The target was an acylphosphatase from Alphaproteobacteria: MSKLSRRYFVTGRVQGVGYRYWATTRAKALNLVGWVRNRRDGRVEILAYGEKSDLDSLGQDLHAGPEAAQVDAVEEGPVTPEEAELAAGATKFSQTPTL

The starting antibody Fv, numbered sequentially along each chain, was: VH: EVQLVESGGGLVQPGGSLRLSCAASGFTFSSYAMNWVRQAPGKGLEWVSWISKSGRVTYYADSVKGRFTISRDNAKNSLSLQMNSLRDEDTAVYYCARASTKEPSLSMEVWGQGTTVTVSS VL: DIQMTQSPSSVSASVGDRVTITCRASQGIGKLLAWYQQKPGKAPKFLIYAADNLESGVPSRFSGSGSGTDFTLTISSLQPEDFATYYCLQDKRVPWTFGGGTKVEIK

Computed backbone of the complex, before any changes:
Amino acid sequence: MSKLSRRYFVTGRVQGVGYRYWATTRAKALNLVGWVRNRRDGRVEILAYGEKSDLDSLGQDLHAGPEAAQVDAVEEGPVTPEEAELAAGATKFSQTPTL
Amino acid sequence: EVQLVESGGGLVQPGGSLRLSCAASGFTFSSYAMNWVRQAPGKGLEWVSWISKSGRVTYYADSVKGRFTISRDNAKNSLSLQMNSLRDEDTAVYYCARASTKEPSLSMEVWGQGTTVTVSS
Amino acid sequence: DIQMTQSPSSVSASVGDRVTITCRASQGIGKLLAWYQQKPGKAPKFLIYAADNLESGVPSRFSGSGSGTDFTLTISSLQPEDFATYYCLQDKRVPWTFGGGTKVEIK
Repeated sequence: MSKLSRRYFVTGRVQGVGYRYWATTRAKALNLVGWVRNRRDGRVEILAYGEKSDLDSLGQDLHAGPEAAQVDAVEEGPVTPEEAELAAGATKFSQTPTL
Repeated sequence: EVQLVESGGGLVQPGGSLRLSCAASGFTFSSYAMNWVRQAPGKGLEWVSWISKSGRVTYYADSVKGRFTISRDNAKNSLSLQMNSLRDEDTAVYYCARASTKEPSLSMEVWGQGTTVTVSS
Repeated sequence: DIQMTQSPSSVSASVGDRVTITCRASQGIGKLLAWYQQKPGKAPKFLIYAADNLESGVPSRFSGSGSGTDFTLTISSLQPEDFATYYCLQDKRVPWTFGGGTKVEIK
């Protein structure tokens, strides 16, 4: 099946609680590549590349989070062709600087 | 000590309803997603339902969708399973289970003792 | 849905024997597989998560291995207290699904 890129935004008490590390370990376990970062607006942002079913699973799993997190919403966001190209070229899933 | 204690099981006729409860203690209940898992007499384990920490997101096995409702009250440290339109095949021991926090696992790490539901005419 | 096929359905073994239980997923699940032990009349006990990580307090004679579709639980030297039914569980995709179980009987 074809791979694709997908963006998720996570809202709630999700910064400073280990959420990015948690998301990284889960995404790697789902065989996804890409990145996760904090946003200055308080959200956590994820851009992931892989099989559709694995991306769907990630979206569901993001509602769980680590023990200290409280997730209010997980929303899918747009992905530009440029972002999709960069995500498809990733070889790992990593944390990136706050933007 | 971490504990989960189920209650509310019993004998009910087909088409009837029953509400199971699970009392949690010894941990911060609102920090964990929760599950119901059932086991029919002499049979294997079957996952029934999952609920997020806040209670806003739920998932169900196809066999119970539309009939069962999982809910939680974080102020009372309680998990519930409302079971409607019960059928003979719903006869089982019902366990509540706390979701794992050991990355990357989302499986059930702490289990209650179970409560028995018998659906019989 | 992801189906989990466990084999054998039962095994009889002597104390000290090496026992191997297998679990096969109908599609790839990476390492997102857990193992549980259930003794008669008791709730399941969490043994192994993420295919090969032992839960705290689980004896070192238990080990897990595998990735993708084929997974193994091994008891290196069977003890009397290991009489139980063992289940695998995939936690990659909802609905989470268990294998059918393997009953280990001690001669």

All structures and binding outcomes described here were computed, and none was measured.

## Heavy-chain A33D

Heavy-chain A33, in CDR-H1, had no consistent contact with the target. The prediction made A33D a likely improvement, and this mutant became the working design. The new aspartate rested against target A64, as did heavy-chain W50, while heavy-chain S31 lost its hydrogen bond to the backbone of target E67. No salt bridge appeared, so the benefit may have come from a closer fit around target A64.

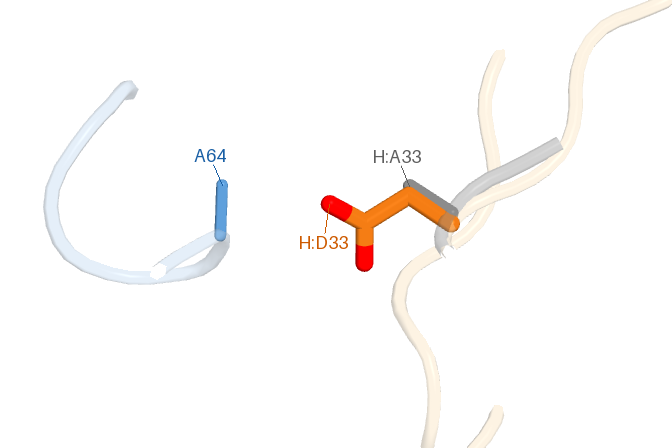
Heavy-chain A33D beside target A64, with the old side chain gray, the new one orange and the target's residues blue. Dashes in these pictures mark polar contacts in a single prediction; the text counts only contacts that most of the models share.

## Heavy-chain P104Q

Heavy-chain P104, in CDR-H3, lay against target R26 and A29 and hydrogen-bonded to R26 through its backbone. In summary, P104Q was a large predicted setback and was dropped. The glutamine only grazed target P78, and heavy-chain D33, W50 and K53 all lost contacts with target A64. Proline restricts backbone motion, so it probably held the loop in a shape on which the wider interface depended.

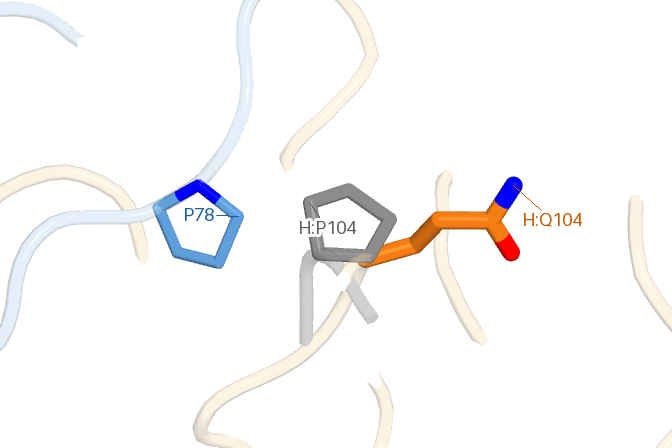
Heavy-chain P104Q near target P78, with the old binder laid onto the new pose.

## Heavy-chain Y32V and light-chain R93D

Heavy-chain Y32, in CDR-H1, leaned on target E67 and hydrogen-bonded to it, while light-chain R93, in CDR-L3, hydrogen-bonded to the backbone of target S53. The binder bearing Y32V and R93D was predicted to fall far short of the working design and was discarded. It could not be placed reliably on the target. Losing the tyrosine's ring and hydroxyl, reversing the arginine's charge, or both could have been responsible.

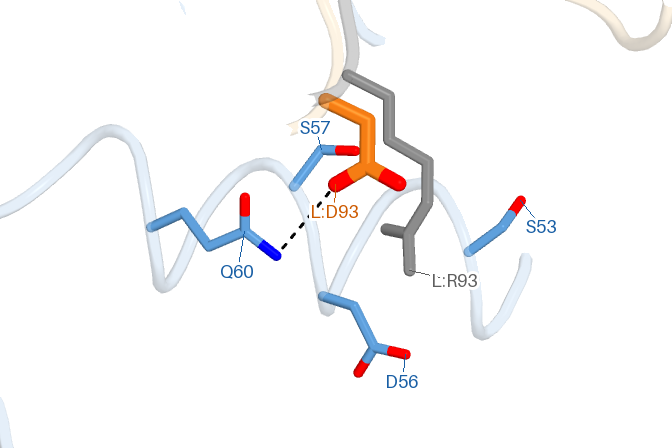
Light-chain R93D with target S53, D56, S57 and Q60.

## Heavy-chain Y32P and D33S

These CDR-H1 neighbours touched target E67 and A64, respectively. Together, Y32P and D33S were likely a large setback for modelled binding, and neither was kept. No dependable bound arrangement emerged. Proline could have distorted the loop as well as removing the tyrosine's hydrogen bond, and serine replaced an aspartate that had helped, so either mutation was a plausible cause.

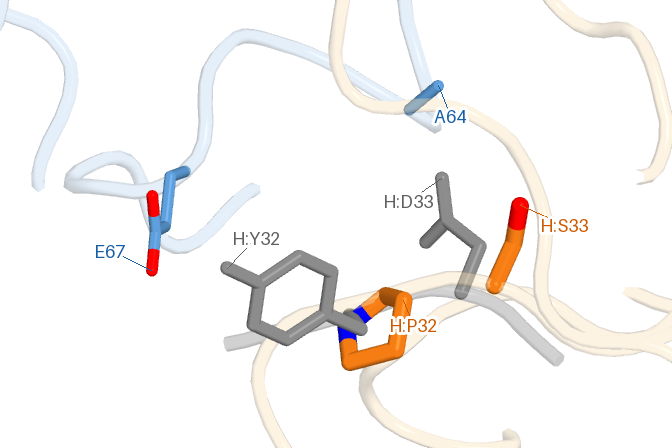
Heavy-chain Y32P and D33S with target A64 and E67.

## Heavy-chain S30D and light-chain L32D

Heavy-chain S30, in CDR-H1, made a backbone hydrogen bond to target Q70. Light-chain L32, in CDR-L1, sat against target R26, A29 and L30. The computed verdict on S30D with L32D was a large setback, so the working design stood. The mutant's position on the target was uncertain. Burying a charge against a largely nonpolar patch of helix is costly, which made L32D a reasonable suspect, although it was never tested alone.

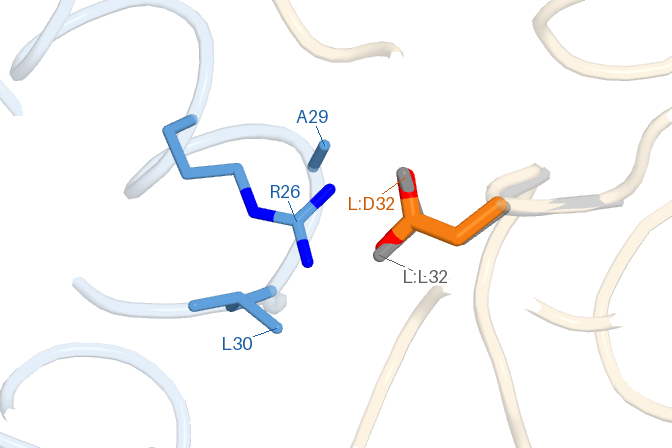
Light-chain L32D with target R26, A29 and L30, the mutant laid onto the earlier design's pose.

## Heavy-chain W50S

Heavy-chain W50, in CDR-H2, pressed against target A64. The binder bearing W50S greatly underperformed the working design in the prediction and was set aside. The modelling gave no trustworthy complex. Because this mutation came alone, it showed that the position mattered. A small serine probably could not fill the space or support the neighbouring loops as the broad indole ring had.

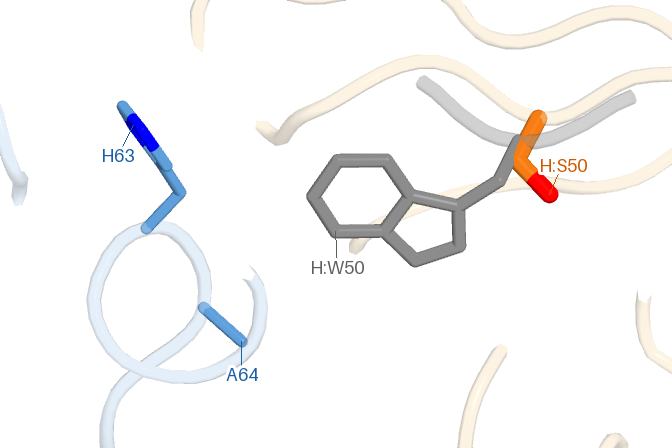
Heavy-chain W50S with target H63 and A64.

## Heavy-chain S54K and light-chain W96Y

Heavy-chain S54, in CDR-H2, only brushed target Q70 and V71, and light-chain W96, in CDR-L3, had no lasting target contact. S54K with W96Y was likely an improvement in predicted binding, and both entered the working design. The lysine lay along target Q70 and formed a salt bridge with target D72, while the tyrosine still made no steady contact. A long, positive side chain reaching an acidic strand residue offered the simplest explanation, but an indirect contribution from W96Y could not be excluded.

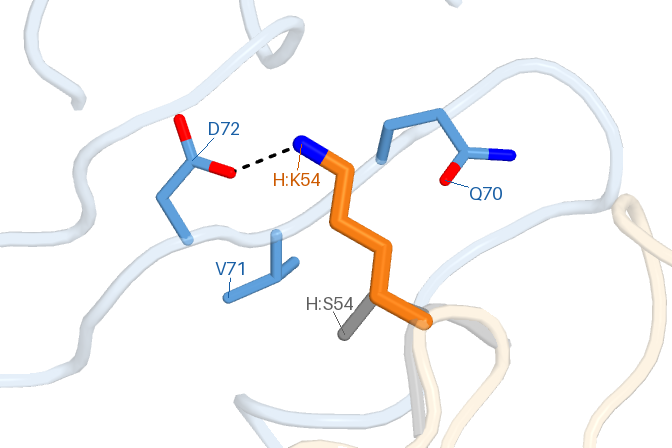
Heavy-chain S54K with target Q70, V71 and D72.

## Light-chain D91T

Light-chain D91, in CDR-L3, hydrogen-bonded through its backbone to target R26. Overall, D91T was a predicted setback and was not retained. Threonine preserved that bond, but the backbone of neighbouring light-chain K92 traded its hydrogen bond to target R26 for one to target S57. The aspartate may have helped by shaping the loop or by placing negative charge near the target's arginine.

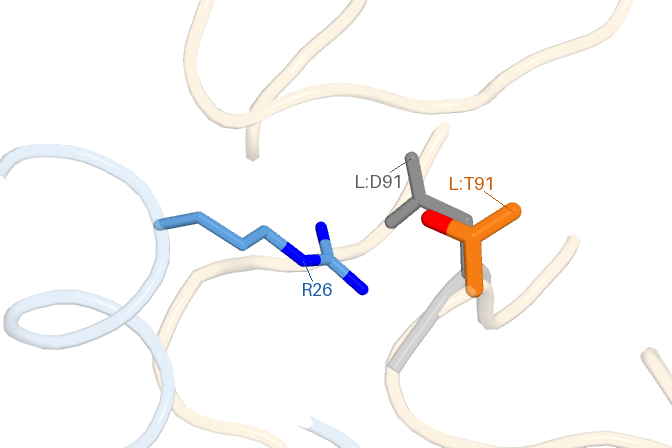
Light-chain D91T beside target R26.

## Heavy-chain S30N and S31K

In CDR-H1, the backbone of heavy-chain S30 bonded to target Q70, and heavy-chain S31 rested on target E67. The binder bearing S30N and S31K was predicted to underperform the working design, so both serines stayed. The new residues kept those contacts, but the lysine formed no salt bridge with target E67. Heavy-chain K53 gained contact with target E67 and lost its hydrogen bond to the backbone of target A69, while light-chain L32 picked up target L30. The lost bond may have outweighed the added packing, though neither mutation could be singled out.

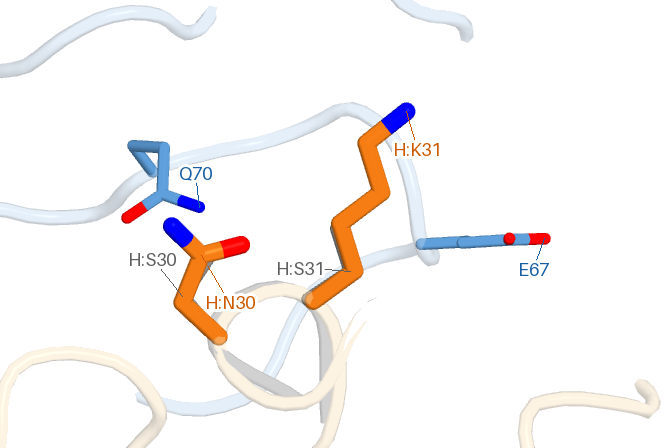
Heavy-chain S30N and S31K with target E67 and Q70.

## Heavy-chain W50L and L106M

Heavy-chain W50 now only skimmed target H63 and A64, while heavy-chain L106, in CDR-H3, lay against target R26 and D61. The prediction marked W50L with L106M as a likely large setback, and the pair was dropped. The new leucine had no steady target contact, whereas the methionine touched target W22, R26, D61 and A64. Heavy-chain S31 regained its bond to the backbone of target E67, and heavy-chain E103 lost contact with target Y21. These shifts hardly explained so large a decline. Together with W50S, the result suggested a structural role for the tryptophan, without clearing L106M.

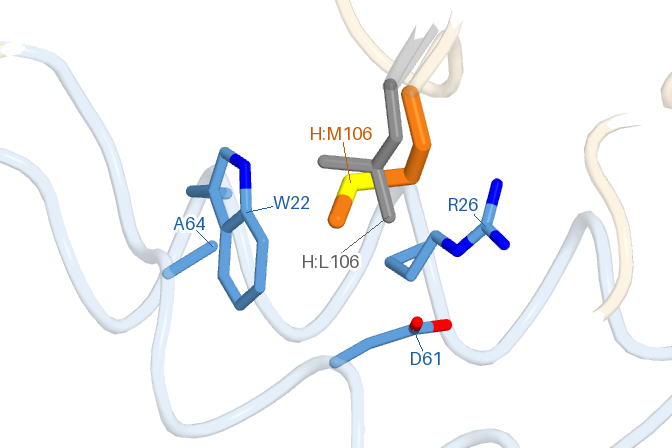
Heavy-chain L106M with target W22, R26, D61 and A64.

## Heavy-chain S31E and light-chain L32W

Heavy-chain S31 touched target E67, and light-chain L32 fitted against target R26 and A29. Taken together, S31E and L32W amounted to a large predicted setback and were rejected. No convincing placement was found for this mutant. The glutamate might have repelled target E67, or the tryptophan might have crowded the helix, and the two effects could not be separated.

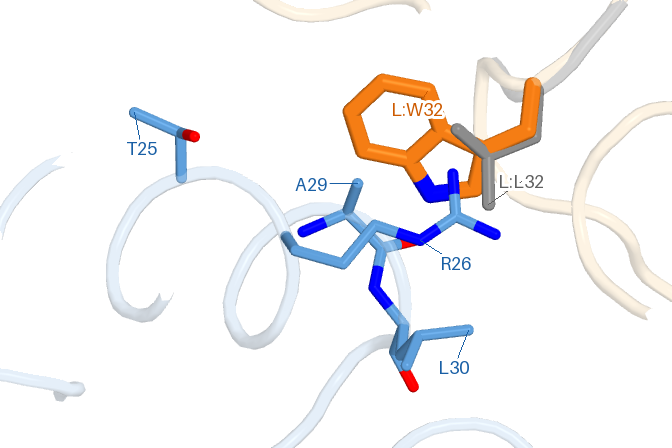
Light-chain L32W with target T25, R26, A29 and L30, the mutant laid onto the earlier design's pose.

## Light-chain R93G

Light-chain R93 made only glancing contact with target S53 and S57 at this stage. The binder bearing R93G was predicted to perform much like the working design, which stayed unchanged. Glycine grazed target S57, and light-chain K92 gained a backbone hydrogen bond to that residue. The arginine therefore seemed dispensable, suggesting that the earlier Y32V and R93D mutant had suffered from the valine, the added negative charge or both.

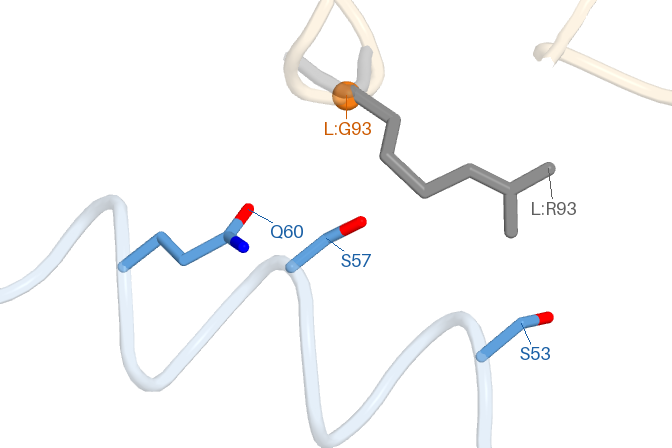
Light-chain R93G with target S53, S57 and Q60.

## Heavy-chain Y59H

Heavy-chain Y59, in CDR-H2, leaned against target Q60. Y59H was likely a wash for predicted binding, and the tyrosine was kept. Histidine made the same contact, so a smaller flat ring apparently served about as well.

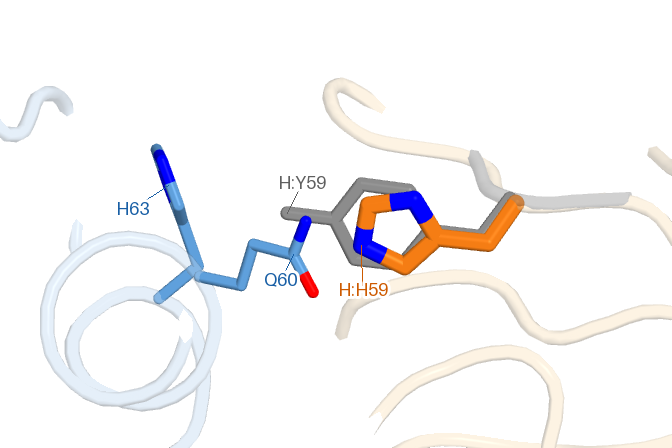
Heavy-chain Y59H with target Q60 and H63.

## Light-chain V94R

Light-chain V94, in CDR-L3, scarcely reached target Q60. The computed verdict on V94R was an improvement, and it joined the working design. The arginine formed a salt bridge with target D61. Its length and positive charge probably let it engage an acidic helix residue that the short, nonpolar valine could not.

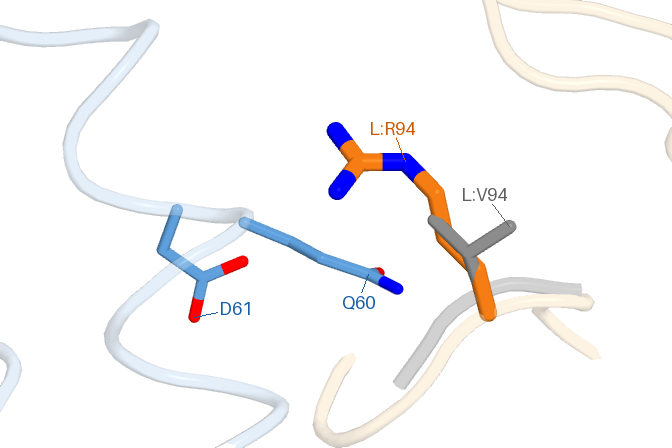
Light-chain V94R with target Q60 and D61.

## Light-chain D91F

Light-chain D91 still made its backbone hydrogen bond to target R26. The binder bearing D91F underperformed the working design in the prediction and was not carried forward. The bond again survived, while heavy-chain T101 gained contact with target P66 and heavy-chain K53 lost contact with target Q70. These changes gave no clear explanation. Threonine and phenylalanine differ greatly in size but are both uncharged, which hinted that the aspartate's charge mattered.

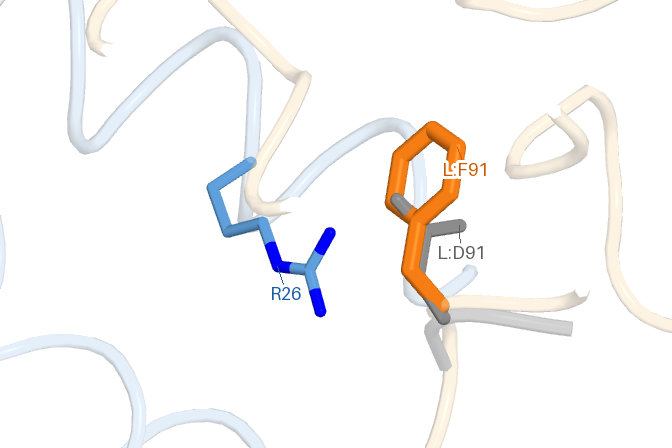
Light-chain D91F beside target R26.

## Heavy-chain E103Y

Heavy-chain E103, in CDR-H3, rested on target Y21 and T25. E103Y was likely a wash in modelled binding, so the glutamate remained. The tyrosine kept those contacts and added target W22 and P66. Meanwhile, heavy-chain K53 gained a hydrogen bond to the backbone of target A64 and lost contact with target Q70. Gains and losses may have cancelled, and a broader footprint did not by itself improve the prediction.

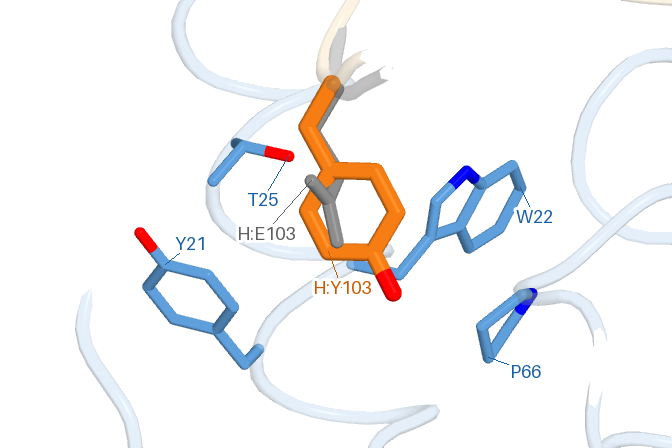
Heavy-chain E103Y with target Y21, W22, T25 and P66.

## What the predictions favored

The best design carried heavy-chain A33D and S54K with light-chain V94R and W96Y. It was predicted to bind far better than the start, with a confidently modelled interface.

Its sequence was: VH: EVQLVESGGGLVQPGGSLRLSCAASGFTFSSYDMNWVRQAPGKGLEWVSWISKKGRVTYYADSVKGRFTISRDNAKNSLSLQMNSLRDEDTAVYYCARASTKEPSLSMEVWGQGTTVTVSS VL: DIQMTQSPSSVSASVGDRVTITCRASQGIGKLLAWYQQKPGKAPKFLIYAADNLESGVPSRFSGSGSGTDFTLTISSLQPEDFATYYCLQDKRRPYTFGGGTKVEIK

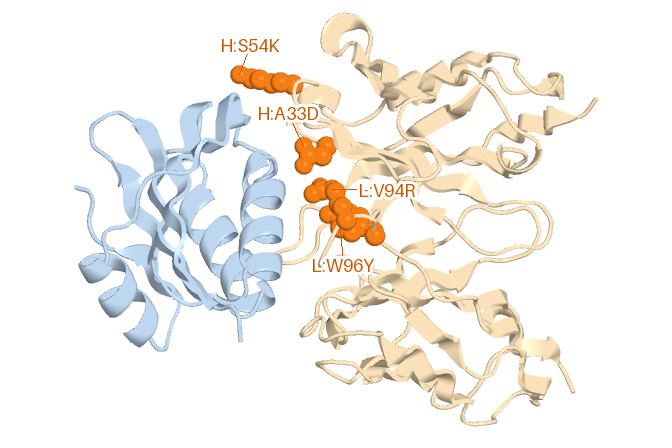
The whole final complex, with the target pale blue, the binder pale orange and the side chains that differ from the start as orange spheres.

The predictions favored long, positive side chains within reach of the target's acidic residues. Light-chain R94 paired with target D61, light-chain K92 with target D54, and heavy-chain K54 and R56 with target D72. Of these, only R94 was tested alone.

They also favored aspartate at heavy-chain 33 and a bulky tryptophan at heavy-chain 50, near target H63 and A64. Around target R26, they preferred a rigid proline at heavy-chain 104 and aspartate at light-chain 91. Paired mutations suggested, less firmly, keeping a medium-sized nonpolar residue at light-chain 32, tyrosine at heavy-chain 32 against target E67, and small serines at heavy-chain 30 and 31. Heavy-chain K53, never mutated, supplied hydrogen bonds to the backbone of the target's loop.

Heavy-chain 59 and 103 and light-chain 93 each tolerated a substitution without predicted gain. The changes to avoid were shrinking heavy-chain W50, replacing heavy-chain P104, removing the charge of light-chain D91 and, more tentatively, adding charge or bulk at light-chain 32 or losing the ring at heavy-chain 32.